User: A leucine sits among aspartates on one helix of my target, a CHAD domain-containing protein from Bacteroidota. What does a minibinder need at this site?

Target: MKAIPLPEIKKELKTLSTQEIEALCLRLARFKKENKELLTYLLFESHNESGYIETVKQYMDDEFDLINTDSYFYIRKSVRKILRNVKKFIRYSQKKETEVELLIYFCGKLKDFKPSINRSTQLFNMYNRQIALAKKTIDKLHEDLQYDYNLMLQEL

Starting binder: GKKRKISKKEKKELRKIYRPVLKIFHGLHMAYLIEKARHYRTKRKAEEEPGNAGFQKEYREAKKIYKIYKIINEIAQKAREKFHKGYRALMAR

Here is the predicted structure of the unmutated complex.
């Protein structure tokens, strides 16, 4: 089922009171966990992006430390989940600097992970794909930022 | 230095304990963010209507609570760092 285009939705939203808009936002927050998480970012985190970035880095630290290392099957499953969540957290921010910071941090965690990701083709390929994505995203940043992030990336 | 090795069973138990502790730290940080938002919201209202005694009272109360949660959050972050470092040292054995 196809939704009404955003421009038409915008027109209808403009006719609503503040109270009606609040009710719609709350209905969206209750509808999906990700909507609630996005509103949390927008209302409580977005004015302090560096704090948000640190929160996501802490998430990665914690989840990587909780990985069951008994087999590469468990490791791959856990790392995929972590990456999926990090990608989600990046989408909430939509800031390219945040994306680069978090992708570089994720890749650093993978590079330093024991047992080595080099023994798993799937993890090694995932690592390289995120490195490539980070490079592409750096190219979209202001020139001054590109130099510093490329230096960080070279150390990976 | 290596100390006594941690068995697979012991590592599994440590992971079971570690995750709930992380939830506690996360909860404290979320509470801090909520009180921080309330502080600035009440501050804006009090500045927009300086003569509104209700808004001034709400701002003073929210400010006190925010200061407390700011200290709690700082302590919790330092405790989390120490707990995390100890956990990693144990898991590396």
């Amino acid at each position: 089922m196809k939704a009404i285009p955003l421009p038409e939705i915008k027109k209808e939203l403009k006719t609503l009171s503040t109270q009606e808009i609040e009710a719609l936002c709350l209905r969206l927050a209750r509808f999906k966990k990700e909507n609630k998480e996005l509103l949390t970012y927008l209302l409580f985190e977005s004015h302090n992006e560096s704090g948000y970035i640190e929160t996501v880095k802490q998430y990665m630290d914690d989840e990587f430390d909780l990985i069951n290392t008994d087999s590469y099957f468990y490791i791959r499953k856990s790392v995929r989940k972590i990456l999926r969540n990090v990608k989600k957290f990046i989408r909430y921010s939509q800031k390219k600097e945040t994306e680069v910071e978090l992708l570089i941090y994720f890749c650093g965690k993978l590079k330093d992970f024991k047992p080595s990701i080099n023994r798993s083709t799937q993890l090694f390929n995932m690592y390289n794909r995120q490195i490539a994505l980070a490079k592409k995203t750096i190219d979209k940043l202001h020139e001054d930022l590109q130099y510093d992030y490329n230096l960080m990336l070279q150390e990976l | 230095g290596k100390k006594r090795k941690i068995s697979k069973k012991e590592k599994k138990e440590l992971r079971k304990i570690y995750r709930p502790v992380l939830k506690i730290f996360h909860g404290l940080h979320m509470a801090y963010l909520i009180e921080k938002a309330r502080h600035y919201r009440t501050k804006r209202k009090a500045e927009e209507e300086p003569g509104n005694a209700g808004f001034q009272k709400e701002y003073r109360e929210a400010k006190k609570i925010y200061k407390i949660y700011k200290i709690i959050n700082e302590i919790a972050q330092k405790a989390r760092e120490k707990f995390h470092k100890g956990y990693r040292a144990l898991m590396a054995r």

Expert: The structures and outcomes here are all computed, not measured. That leucine is the target's Leu66, near its Asp61, Asp62 and Asp65. The binder's first helix runs past Leu66 toward target Phe44, while its second faces the aspartates. Each mutant is compared with the parent, the best design so far.

User: Does K36D improve complementarity with the target?

Expert: Yes, predicted binding improves greatly. In the first helix, Lys36 only grazes the target's loop residues His47 and Asn48, whereas Asp36 hydrogen-bonds to His47. A short acceptor probably suits that histidine better than a long cation. Binder His29, Tyr40 and Arg41 also gain contacts with target Thr55, His47 and Leu43, respectively. This becomes the parent.

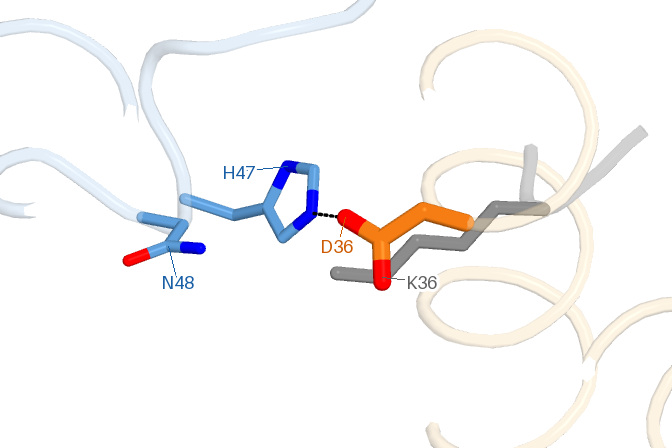
K36D beside target His47 and Asn48, with the old side chain gray, the new one orange and target residues blue. Dashes in these pictures mark polar contacts in a single prediction; the description keeps to bonds found in a majority of the models.

User: Before I order I34V, D36T and R88K together, do they hurt binding?

Expert: Yes, predicted binding suffers. Thr36 loses the bond to target His47, and second-helix Lys88 touches target Asp65 without arginine's salt bridge. Val34, like isoleucine, just brushes target Phe44. Either lost polar contact could be responsible.

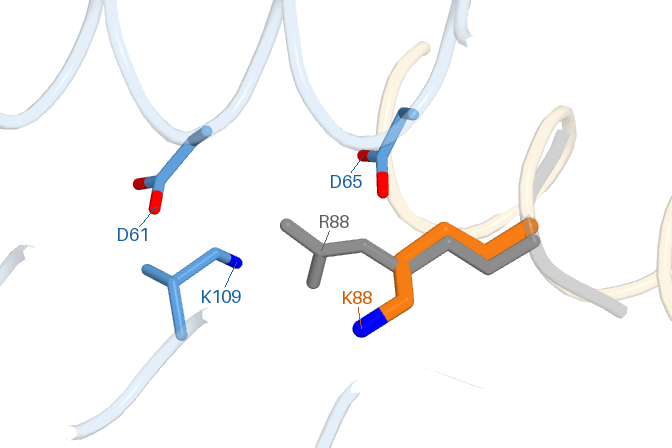
R88K with target Asp61, Asp65 and Lys109.

User: Quick check on H29L: gain, loss or wash?

Expert: A predicted wash, so the parent stays. Leucine rests against target Thr55 where histidine makes a hydrogen bond, suggesting that packing serves about as well here.

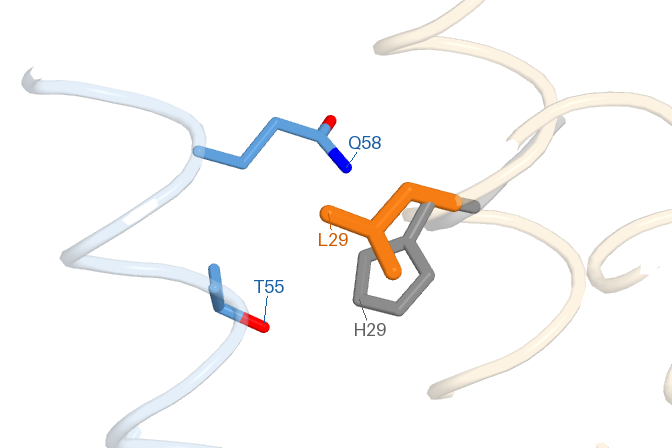
H29L with target Thr55 and Gln58.

User: Is binding preserved with A79E?

Expert: Yes, essentially preserved in the model. Neither side chain at this second-helix position keeps contact with the target, and Ala79 stays.

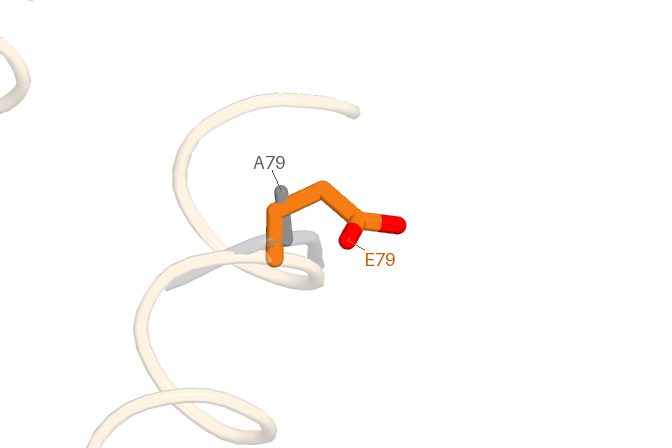
A79E, with no target residue close enough to draw.

User: Would you expect L22H, H29S and Y40Q together to destabilise the complex?

Expert: Yes, it is predicted to be far less stable. In the first helix, His22 adds a hydrogen bond to target Asp62, Ser29 bonds to target Gln58 instead of Thr55, and Gln40 largely gives up tyrosine's packing against target His47. The new bonds may not repay the lost packing, but no edit can be singled out.

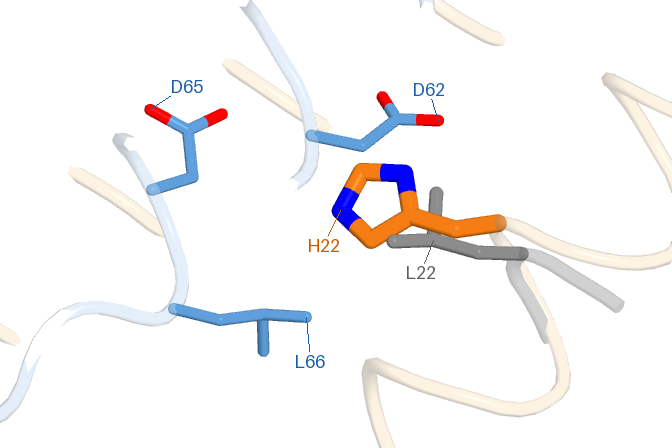
L22H with target Asp62, Asp65 and Leu66.

User: Tag the mutant with Q77M, R80K and R88Q: better, worse or tie?

Expert: Better, by prediction, and it becomes the parent. Along the second helix, Met77 drops a hydrogen bond to target Gln58, Lys80 keeps the salt bridge to target Asp62, and Gln88 hydrogen-bonds to target Asp65 in place of a salt bridge. Neutral glutamine may avoid arginine's repulsion from target Lys109, though the edits share the credit.

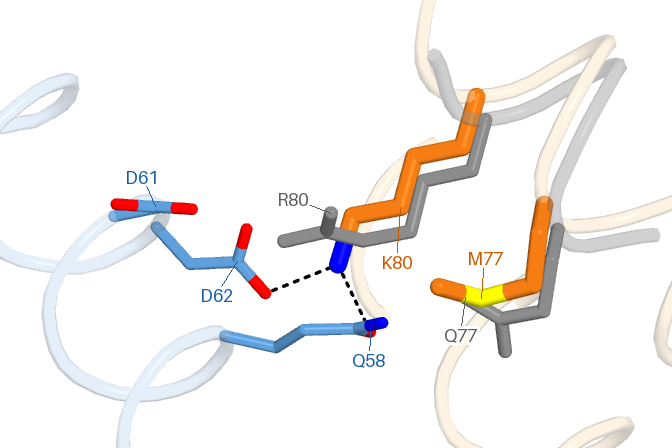
R80K and Q77M with target Gln58, Asp61 and Asp62.

User: Do K8M, R15K and R19F together improve complementarity?

Expert: No, modelled binding worsens sharply. In the parent, Lys8 lies against target Asp70, Arg15 against Leu66 and Asn68, and Arg19 against Leu66. None of the replacements holds contact, and binder Leu22 loses its packing too, suggesting that this end of the first helix shifts away.

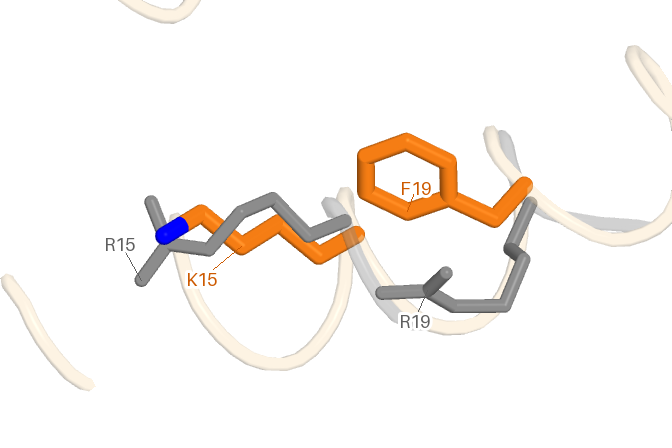
R15K and R19F, with the old binder laid onto the new pose and no target residue close enough to draw.

User: Before V21I goes on the order sheet, does it hurt binding?

Expert: No, it is predicted to be essentially neutral. Neither residue at this first-helix position engages the target, so Val21 stays.

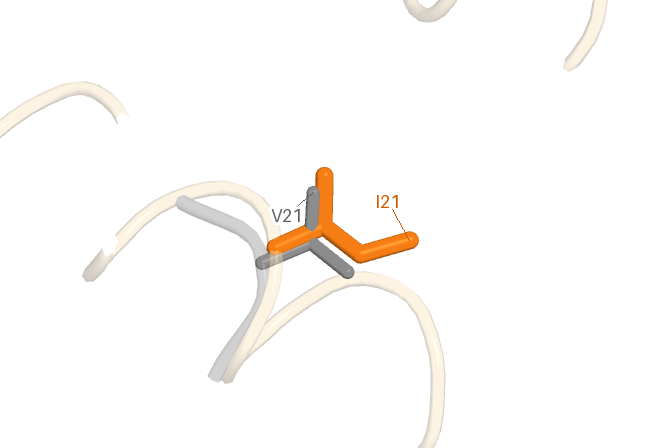
V21I, with no target residue close enough to draw.

User: R15K with K80R: gain, loss or wash?

Expert: A predicted loss. Lys15 only skims the target's Leu66 to Asn68 stretch, where arginine packs. Arg80 keeps the bridge to target Asp62 and adds contact with Gln58. That points tentatively to position 15, where arginine's broad, flat tip may cover the surface better.

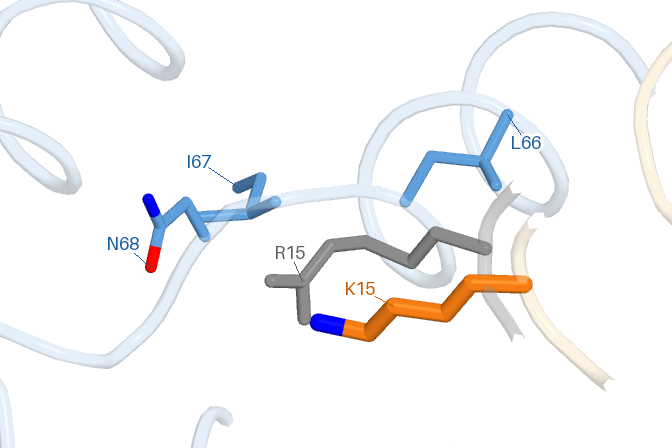
R15K with target Leu66, Ile67 and Asn68.

User: Is binding preserved with E35M and H84R?

Expert: Preserved and improved in the prediction, giving a new parent. Position 35 stays out of contact. On the second helix, His84 hydrogen-bonds to target Asp65, while Arg84 forms salt bridges to both Asp61 and Asp65. Spanning these acids plausibly outweighs being near target Lys109, although H84R is not tested alone.

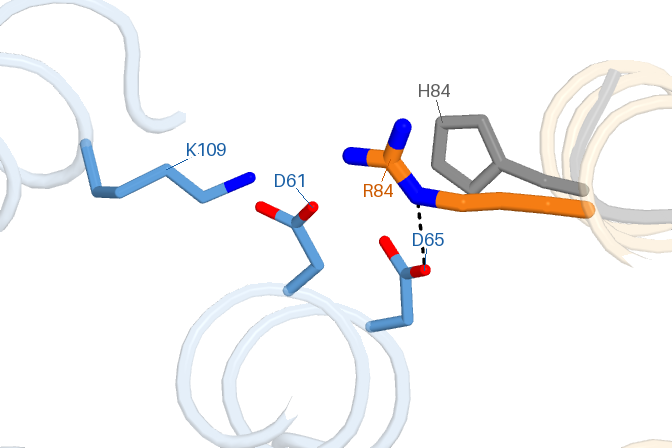
H84R with target Asp61, Asp65 and Lys109.

User: Would M35A, Y69Q and I75K together destabilise the complex?

Expert: No, predicted stability stays about the same, and the parent stands. These positions, spread over both helices, make no lasting target contact before or after.

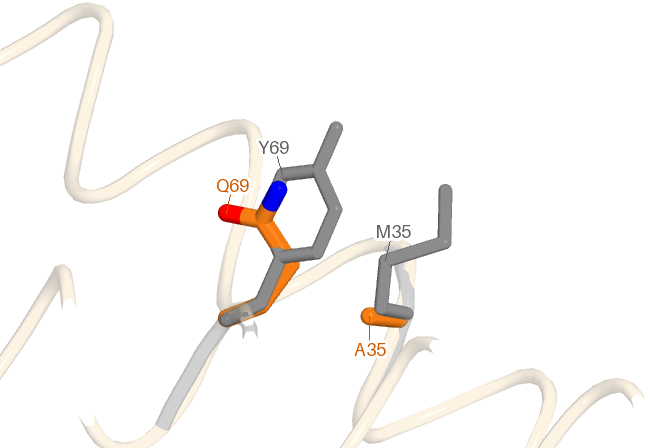
M35A and Y69Q, with no target residue close enough to draw.

User: Tag L22H alone: better, worse or tie?

Expert: Worse, the model predicts. Leu22 nestles against target Asp62 and Leu66; histidine hydrogen-bonds to Asp62 but lets go of Leu66. Leucine's nonpolar fit seems to be worth more than the added bond.

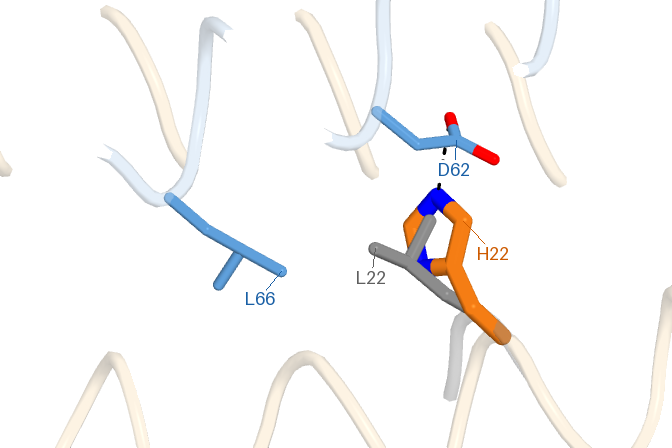
L22H with target Asp62 and Leu66.

User: Do K8Y, L22Y and R84Q together improve complementarity?

Expert: No, predicted binding worsens. Tyr8 still touches target Asp70, and Tyr22 keeps leucine's contacts while adding a hydrogen bond to target Asp65. Gln84 replaces the salt bridges with neutral hydrogen bonds to target Asp62 and Asp65. Lost charge pairing is a plausible cause, but the tyrosines may contribute.

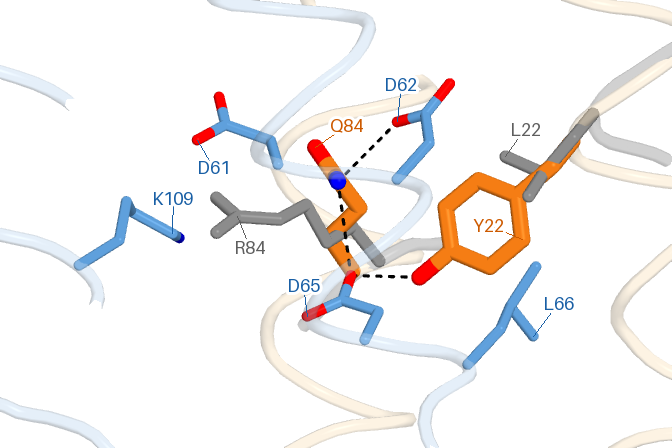
R84Q and L22Y with target Asp61, Asp62, Asp65, Leu66 and Lys109.

User: Before I order R15T with Y18L, do they hurt binding?

Expert: Yes, predicted binding suffers badly. Short Thr15 hardly reaches target Leu66 and loses Asn68, though Leu18, a turn along, sits closer against target Asp65 and Leu66 than tyrosine does. Binder Arg84 also loses its bridge to target Asp61, and binder Tyr87 its bond to the Asp65 backbone. The pair may disturb the seating of both helices.

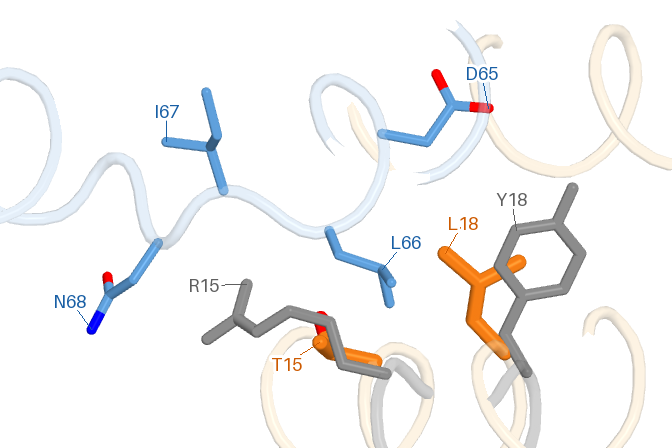
R15T and Y18L with target Asp65, Leu66, Ile67 and Asn68.

User: And G86A: gain, loss or wash?

Expert: A wash in the model. Alanine generally favors a helix, but neither residue engages the target from this second-helix position, and Gly86 stays.

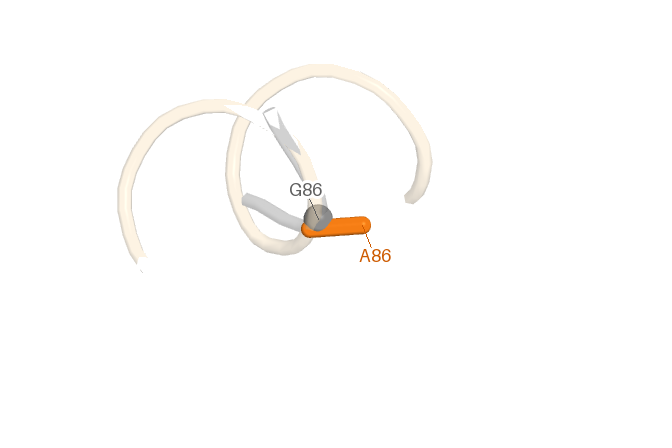
G86A, with no target residue close enough to draw.

User: Is binding preserved with L22G, K80R and Q88F?

Expert: No, it is predicted to fall steeply. Gly22 has no side chain to meet target Asp62 and Leu66. Arg80 keeps the Asp62 bridge, while Phe88 touches target Asp65 but cannot hydrogen-bond as glutamine does. Binder Arg15 also loses its packing. Emptying position 22 probably matters, though the edits are not separated.

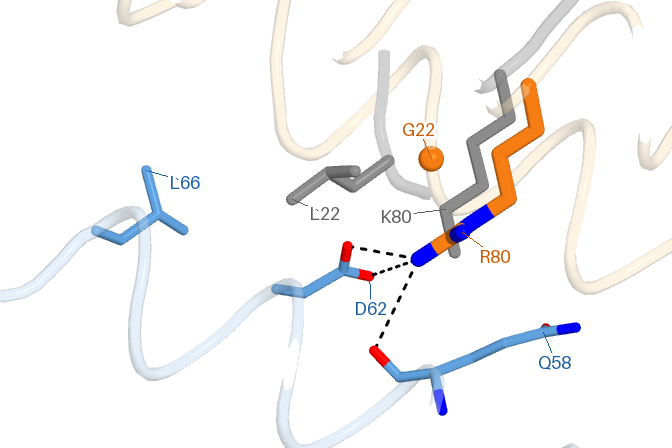
K80R and L22G with target Gln58, Asp62 and Leu66.

User: Would you expect L14A with P20G to destabilise the complex?

Expert: No, stability is expected to stay about the same, so the parent is kept. Both first-helix positions lack steady target contact with either residue.

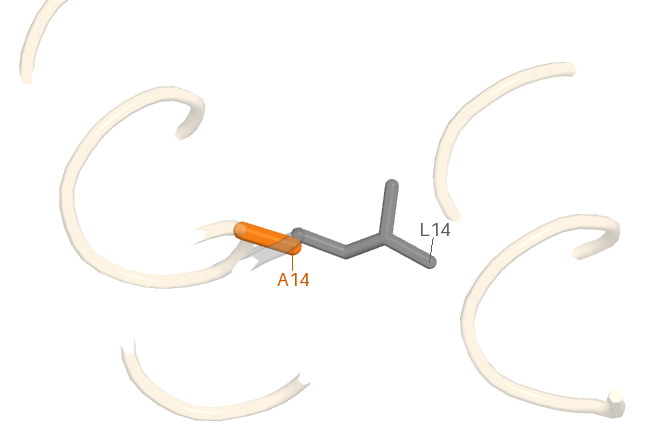
L14A, with no target residue close enough to draw.

User: Which design comes out best overall?

Expert: The one carrying E35M, K36D, Q77M, R80K, H84R and R88Q. It is predicted to bind far better than the start, with a confidently modelled interface.

Final binder: GKKRKISKKEKKELRKIYRPVLKIFHGLHMAYLIMDARHYRTKRKAEEEPGNAGFQKEYREAKKIYKIYKIINEIAMKAKEKFRKGYQALMAR

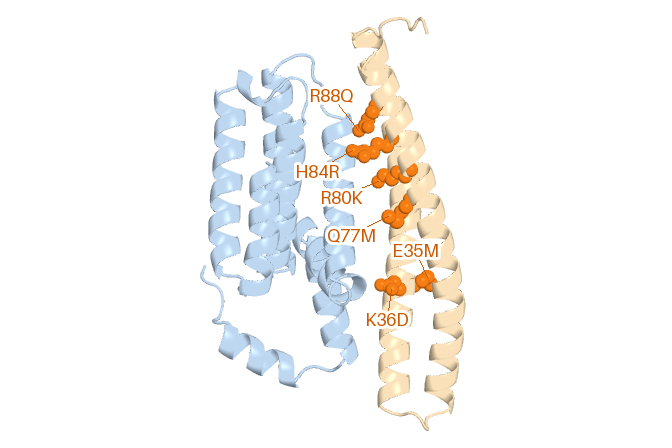
The final complex, with the target pale blue, the binder pale orange and side chains that differ from the start as orange spheres.

User: So what does this target want from a binder?

Expert: The predictions favor aspartate at binder position 36 to hydrogen-bond with target His47, supported by binder Tyr40 and Arg41. Around target Leu66, they favor leucine at 22 and the long arms of Arg15 and Arg19. The target's aspartates suit positive charge, with binder Lys80 meeting Asp62 and Arg84 spanning Asp61 and Asp65, while Tyr87 and neutral Gln88 hydrogen-bond to Asp65.

They argue against histidine at 22 and, less directly because those edits come in groups, against glycine at 22, replacing Asp36 or Arg15, and removing the charge at 84. Edits confined to positions away from the target make little predicted difference.